# Designing a minibinder against LptE

LptE is a lipoprotein of Pseudomonadota that works with LptD to place lipopolysaccharide in the outer membrane. The site comprised a strand, the following loop with its two phenylalanines, and a neighbouring loop and helix. An 87-residue minibinder met it with its first and third helices. All structures and binding changes here came from computational prediction, not from measurement.

Target sequence: MRLKIFLLLLLLASCGYSPVSENNEERMMVFFSFKNNPLNQALMSEIKRSSSLMNIEISNSSEADLELEIVNHRIGKFLSATDENFFPAVGSLDYQLDFVLKNGSKEEFIEFFASENFAYDTDSILSNEQKIEEIKKNFFYQALNEFSFRLNNFSQNF

Starting binder: MSKRQRERLRSLSQGLIQMVQELADSDASEETIEAGMEAIEEAGRREAKEIGSPEAEEIIERLLEYLELLIELELRRRRRRRRRRGR

The predicted pose of the binder on its target:
């Protein structure tokens, strides 16, 4: 082993491996601002259940590091096709979530859109309702991922 | 039923389904939704008769029965939400 190789290994030993940096108090404090409607309440319930996984804490405006304001939030249900018997065959759910991230010095506006098709079962209305509810739940998971991504990027670029 | 009649029937079916879905998703009162469904049914039966095929009328009647069930399910869901909020 040459002396140059040994010195290089000593340099690598200090590459910032720190097992003591994990702390729940390092969570981002986020104030959520939204219109009080059923869709926003349902999304907020998912955020509350997932706040630990998102590495955030929901706070009031005076204690927040960031504000997230929901400015547009809707689901549209559309017919895409009928079958050979002229009944619904394929439906679509469209999800729109527009929000603003703010701190004391900057704002960022984000538009999030998702769409999912589903096949109607004309013999079972309950089966179709279950498909629709599952798609809505998946839209919320996508929304949580979008929030996590945008919150992290915004906090790093302040 | 002719090809032209079938094309008219498909257009009518798609229109009825879309109108009922928009009605069910609206912010309208229960009374307005019920009145809207009755108006859609009347228009649907009228348009089906104008196609000129008894088969088209039968198909539209079955479709309207299905769409009525969608409206009834939505109205029941709204009544459950009101009872929860009224608590």
């Amino acid at each position: 082993m040459r002396l140059k190789i040994f010195l290089l290994l000593l340099l690598l030993a200090s590459c910032g491996y720190s097992p003591v940096s994990e702390n729940n108090e390092e969570r981002m404090m986020v104030f959520f601002s939204f219109k009080n409607n059923p869709l926003n309440q349902a999304l907020m319930s998912e955020i509350k259940r997932s706040s630990s996984l998102m590495n955030i804490e929901i706070s009031n405006s005076s204690e927040a590091d960031l504000e997230l304001e929901i400015v547009n939030h809707r689901i549209g249900k559309f017919l895409s096709a009928t079958d050979e018997n002229f009944f619904p065959a394929v439906g679509s759910l469209d999800y729109q979530l527009d929000f603003v991230l703010k701190n004391g010095s900057k704002e960022e506006f984000i538009e999030f859109f998702a769409s999912e098709n589903f096949a109607y079962d004309t013999d079972s209305i309950l089966s179709n309702e279950q498909k629709i509810e599952e798609i809505k739940k998946n839209f919320f998971y996508q929304a949580l991922n979008e929030f996590s991504f945008r919150l992290n990027n915004f906090s790093q670029n302040f | 039923m002719s090809k032209r009649q079938r094309e008219r029937l498909r257009s009518l079916s798609q229109g009825l389904i879309q109108m009922v879905q928009e009605l069910a998703d609206s912010d309208a009162s229960e009374e307005t939704i019920e009145a809207g469904m009755e108006a859609i049914e009347e228009a649907g039966r009228r348009e089906a008769k104008e196609i000129g095929s008894p088969e088209a009328e039968e198909i539209i009647e079955r479709l309207l029965e299905y769409l009525e069930l969608l409206i009834e399910l939505e109205l029941r869901r709204r009544r459950r939400r009101r009872r929860r909020r009224g608590r």

## 1. R10L/S13A

The predicted verdict on R10L/S13A was greatly reduced binding relative to the starting design. In the binder's first helix, Arg10 and Ser13 had hydrogen-bonded to the backbone of target Asp83 and Phe86, respectively. Neither replacement side chain can form such bonds, and no reliable pose emerged. The two changes' effects could not be separated.

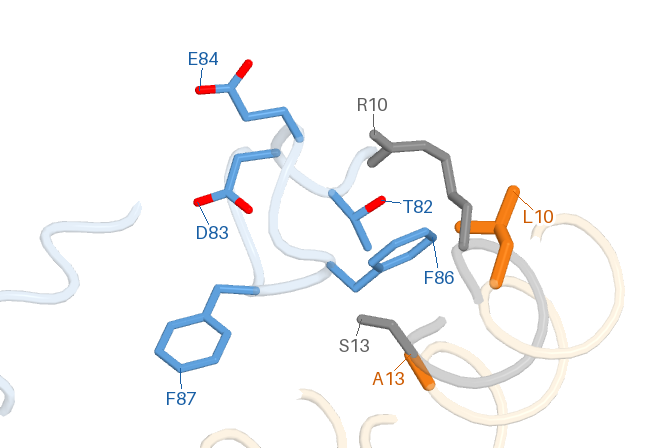
R10L/S13A near target Asp83 and Phe86, with old side chains gray, new ones orange and target residues blue. In every panel, a dashed line is a polar contact in that particular model; the text follows the consensus of the predictions, so the two can differ.

## 2. Q21S

Predicted affinity increased following Q21S, again relative to the starting design. Gln21, in the binder's first helix, had only grazed the target strand. Serine rested against target Phe78 and Leu79 and hydrogen-bonded to the Leu79 backbone, so a short polar side chain probably fitted the strand better. The change was kept.

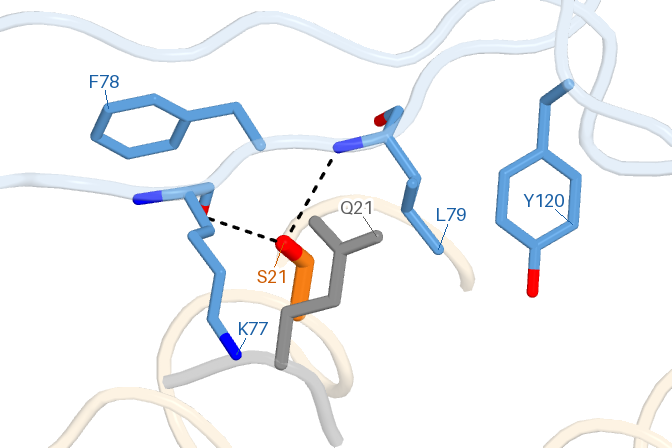
Q21S beside target Lys77, Phe78 and Leu79.

## 3. L73F

Against the best design so far, L73F was predicted to bind about equally well. In the binder's third helix, phenylalanine preserved leucine's contact with target Ile125 and also reached Glu129. Elsewhere, gains and losses may have cancelled: binder Asp25 gained a salt bridge to target Lys77, for example, while binder Ser21 lost its backbone bond. Leu73 stayed.

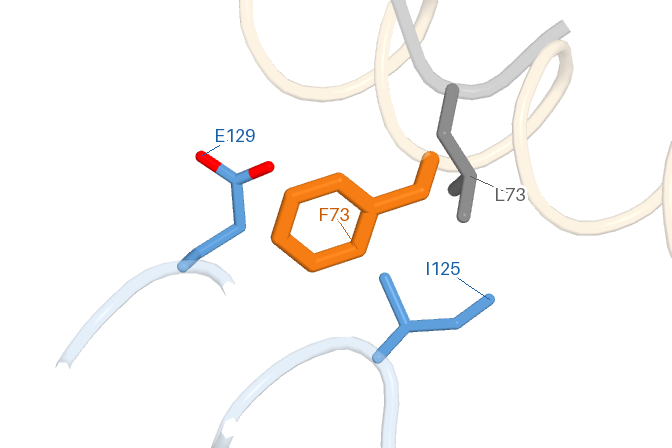
L73F with target Ile125 and Glu129.

## 4. R10A/S21Q

For R10A/S21Q, the computed verdict was much weaker binding. Binder Ala10 still touched target Phe86 but lost Asp83, and the restored Gln21 lay against target Lys77 and Leu79 without serine's hydrogen bond. Losing two bonds to the target backbone plausibly explained the drop, and both changes were discarded.

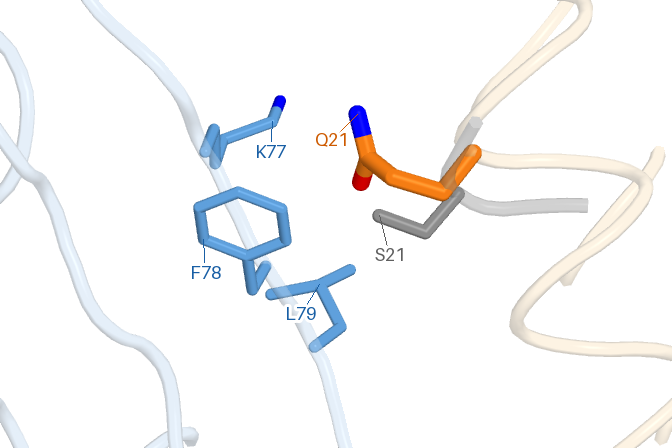
The S21Q change beside target Lys77, Phe78 and Leu79.

## 5. L9G

Modelled affinity fell sharply following L9G. Leu9, in the binder's first helix, had lain against target Phe86, and the variant could not be placed with confidence. Glycine removes that hydrophobic surface and also tends to destabilize helices, so either effect could have contributed.

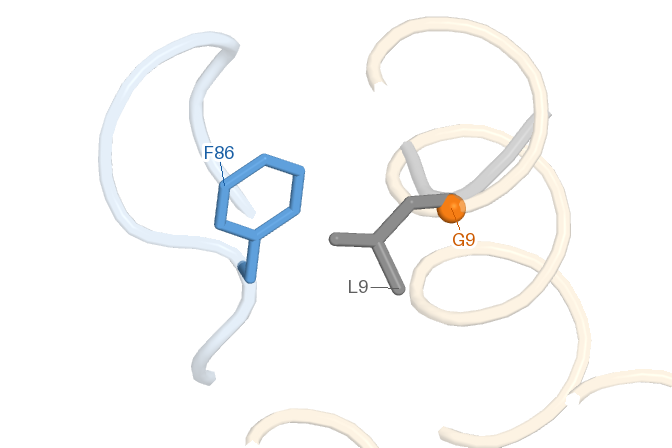
L9G near target Phe86, with the variant laid onto the earlier design's pose.

## 6. Y66M

Y66M was predicted to make a far poorer binder than the best design so far. From the binder's third helix, Tyr66 had contacted target Phe87, Pro88, Tyr120 and Thr122 and hydrogen-bonded to Tyr120. Methionine has neither the ring nor the hydroxyl that probably linked these two loops, and it gave no dependable pose.

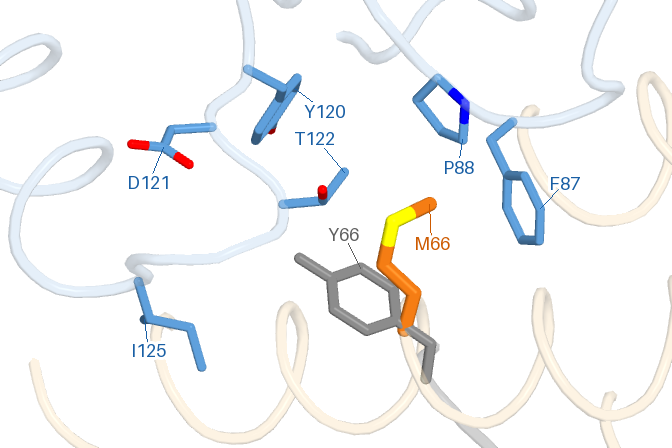
Y66M among target Phe87, Pro88, Tyr120 and Thr122.

## 7. Y66L

The prediction for Y66L was also greatly reduced binding, with the pose again uncertain. Leucine is hydrophobic and favors helices, but it is shorter than the binder's tyrosine and cannot hydrogen-bond to target Tyr120. Hydrophobicity alone appeared insufficient here.

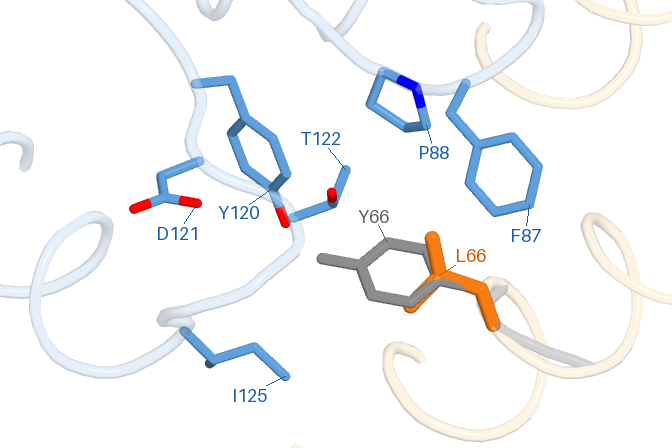
Y66L, laid onto the earlier design's pose, near target Phe87, Tyr120 and Thr122.

## 8. R6Y/Y66I

Expected affinity dropped steeply following R6Y/Y66I, and no convincing complex formed in the model. Arg6, in the binder's first helix, had leaned on target Phe86. Given the previous two designs, losing binder Tyr66 could have been enough, leaving the effect of R6Y unknown.

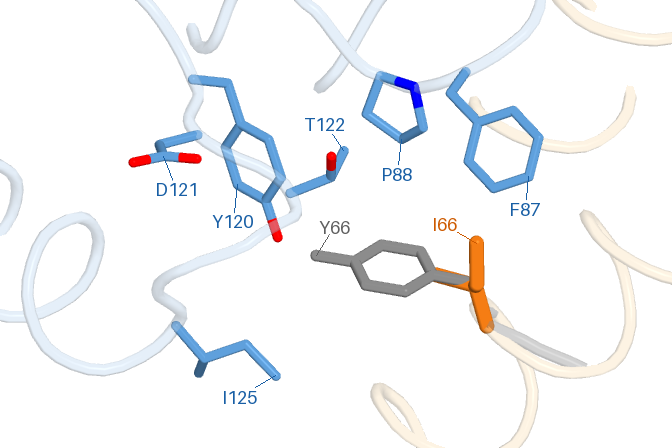
The Y66I change near target Phe87 and Tyr120, overlaid on the earlier design's pose.

## 9. R10A

Against the best design so far, R10A alone was predicted to leave a much poorer binder, with no reliable pose. This isolated a change from design 4. Binder Arg10 probably mattered because it could both lie along target Phe86 and donate a hydrogen bond to the Asp83 backbone, beyond alanine's reach.

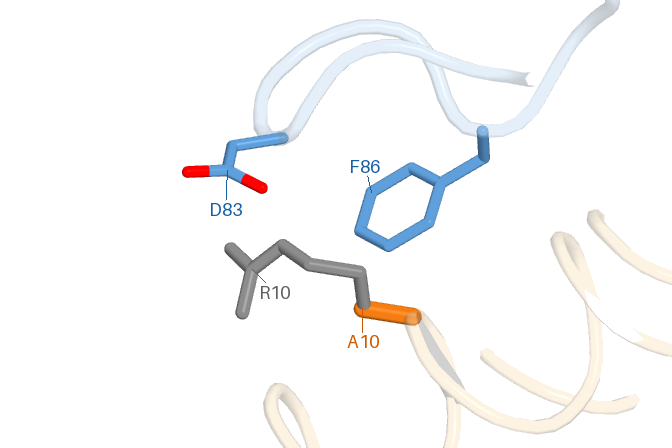
R10A near target Asp83 and Phe86, overlaid on the earlier design's pose.

## 10. L69V

The modelled verdict on L69V was reduced binding. Valine, in the binder's third helix, still touched target Ile125, but contacts along the first helix rearranged and binder Ser21 lost its bond to the target Leu79 backbone. A shorter, beta-branched side chain may have altered how the helices sat. Leu69 stayed.

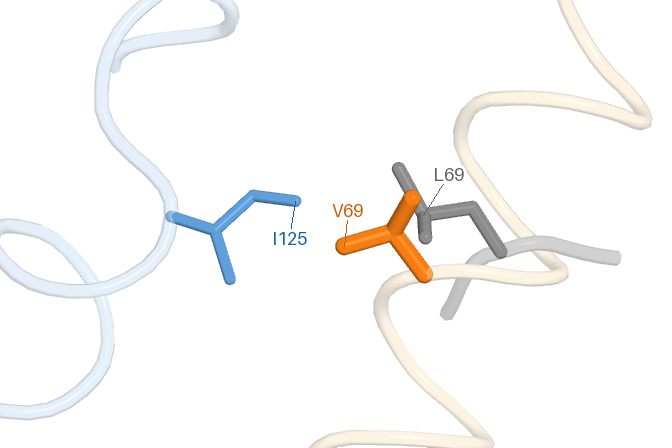
L69V beside target Ile125.

## 11. L63Y

Predicted affinity decreased greatly following L63Y. Leu63, in the binder's third helix, had nestled against target Phe87, whereas the tyrosine variant found no trustworthy pose. A larger, rigid ring with a polar tip may not have fitted this hydrophobic spot.

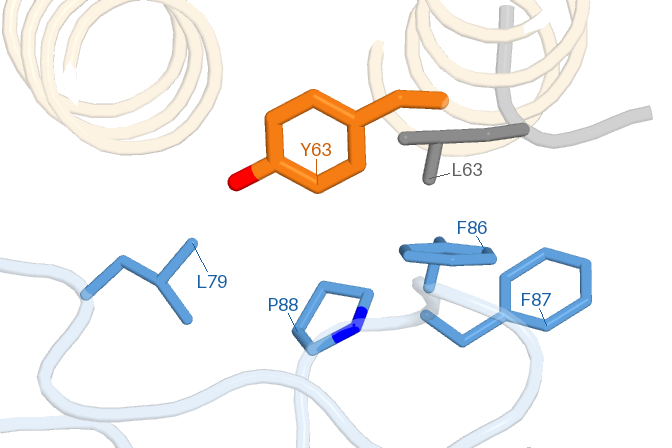
L63Y near target Phe86, Phe87 and Pro88.

## 12. D25N

D25N was predicted to give a better binder than the best design so far. Both residues at this position in the binder's first helix touched target Gly76 and hydrogen-bonded to the Lys77 backbone, but asparagine lay against Phe78 instead of Lys77. A neutral amide, able to donate and accept hydrogen bonds, may have suited the strand better than a carboxylate. The change joined Q21S.

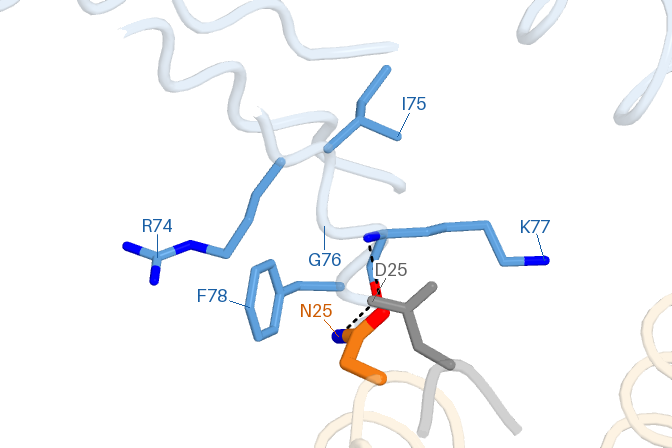
D25N beside target Gly76, Lys77 and Phe78.

## 13. I17M/R81E

The computed verdict on I17M/R81E was improved binding. Met17, in the binder's first helix, retained contacts with target Leu79, Ala81 and Pro88 and exchanged Phe87 for Thr82, perhaps helped by its flexibility. Glu81, in the binder's third helix, touched target Pro38 as arginine had, so its contacts explained little. Binder Arg10 also gained a hydrogen bond to target Thr82. Both changes were carried forward, and neither could be credited alone.

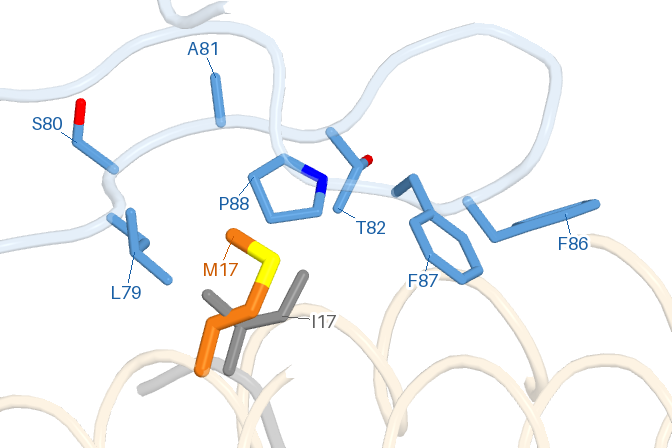
The I17M change among target Leu79, Ala81, Thr82 and Pro88.

## 14. Y66N

Expected affinity fell far below that of the best design so far following Y66N. Asparagine only brushed target Thr122, giving up tyrosine's contacts with Phe87 and Tyr120, and binder Ser13 lost its hold on target Phe86. With the hydrophobic replacements, this suggested that the position needed tyrosine's combination of reach, ring and hydroxyl.

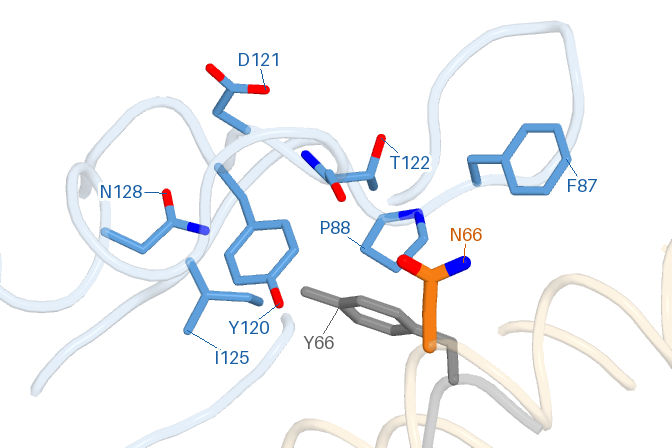
Y66N near target Phe87, Tyr120 and Thr122.

## 15. L9A

Against the best design so far, L9A was predicted to leave a poorer binder. Alanine still touched target Phe86 but offers less surface than leucine. The loss was milder than with glycine in an earlier design, consistent with alanine preserving the helix and some contact.

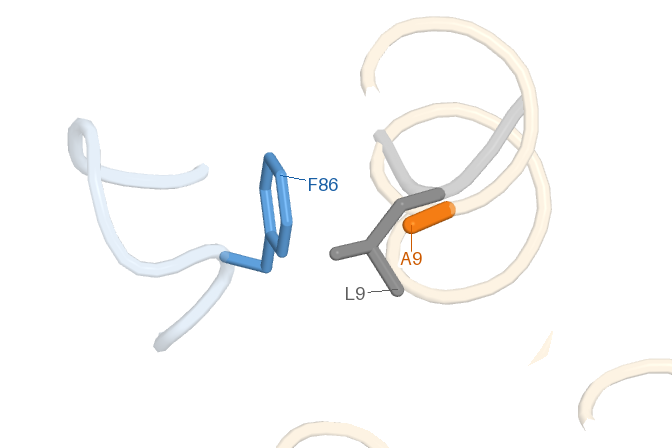
L9A beside target Phe86.

## 16. L63V/E81A

The predicted verdict on L63V/E81A was weaker binding. Binder Val63 still met target Phe87, but binder Ala81 had no lasting contact where glutamate had touched target Pro38. Binder Ser13 also stopped resting against target Phe86. Either shortened side chain could have been responsible, and neither was kept.

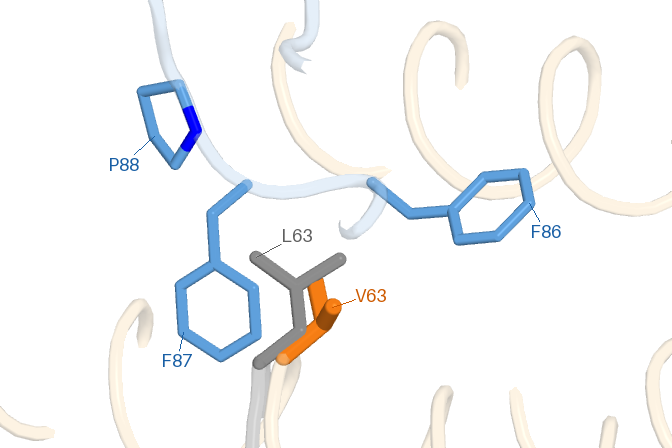
The L63V change near target Phe86, Phe87 and Pro88.

## 17. L63H

Modelled affinity decreased sharply following L63H. Histidine only skimmed the target loop where leucine had pressed on Phe87. Binder Ser13 lost its bond and contact with target Phe86, and binder Tyr66 lost target Phe87. Like tyrosine, this polar ring seemed a poor substitute for an aliphatic side chain.

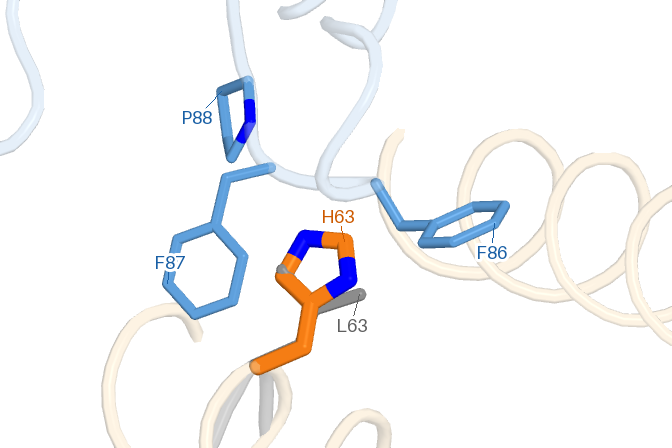
L63H near target Phe86, Phe87 and Pro88.

## The best design and what LptE wants

Design 13 was the overall best, carrying I17M/Q21S/D25N/R81E. It had a confidently modelled interface and was predicted to bind far better than the start.

Final binder: MSKRQRERLRSLSQGLMQMVSELANSDASEETIEAGMEAIEEAGRREAKEIGSPEAEEIIERLLEYLELLIELELRRRRRERRRRGR

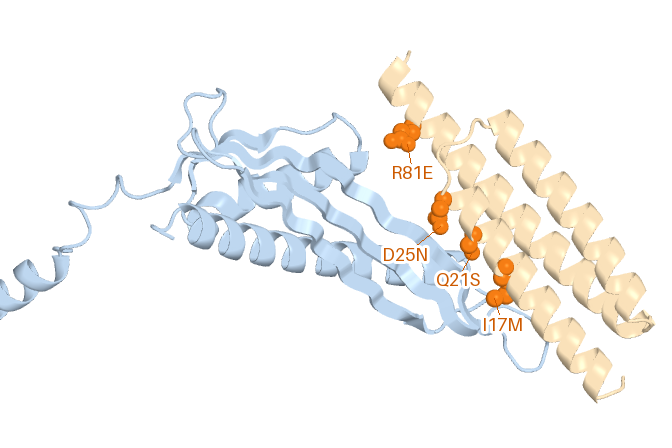
The whole final complex, with the target pale blue, the binder pale orange and side chains that differ from the start as orange spheres.

The predictions favored enclosing the target's two loop phenylalanines. Binder Arg6, Leu9, Arg10, Ser13 and Ile59 surrounded Phe86, while binder Arg62, Leu63 and Tyr66 met Phe87. Leucine was preferred at 9 and 63, arginine at 10 for its reach and hydrogen bonds, and tyrosine at 66 to bridge to target Tyr120. Binder Ser13 bonded to the target Phe86 backbone, though it was never changed alone.

Along the target strand, the predictions favored small, neutral side chains that bond to backbone: serine at binder position 21 and asparagine at 25. Binder Met17 and Glu81 were supported only as a pair. Against target Ile125, leucine was preferred to valine at binder position 69, while 73 tolerated phenylalanine. The changes to avoid, by these predictions, were shortening binder Leu9 or Arg10, placing a polar ring at 63, and replacing Tyr66 with a non-aromatic side chain.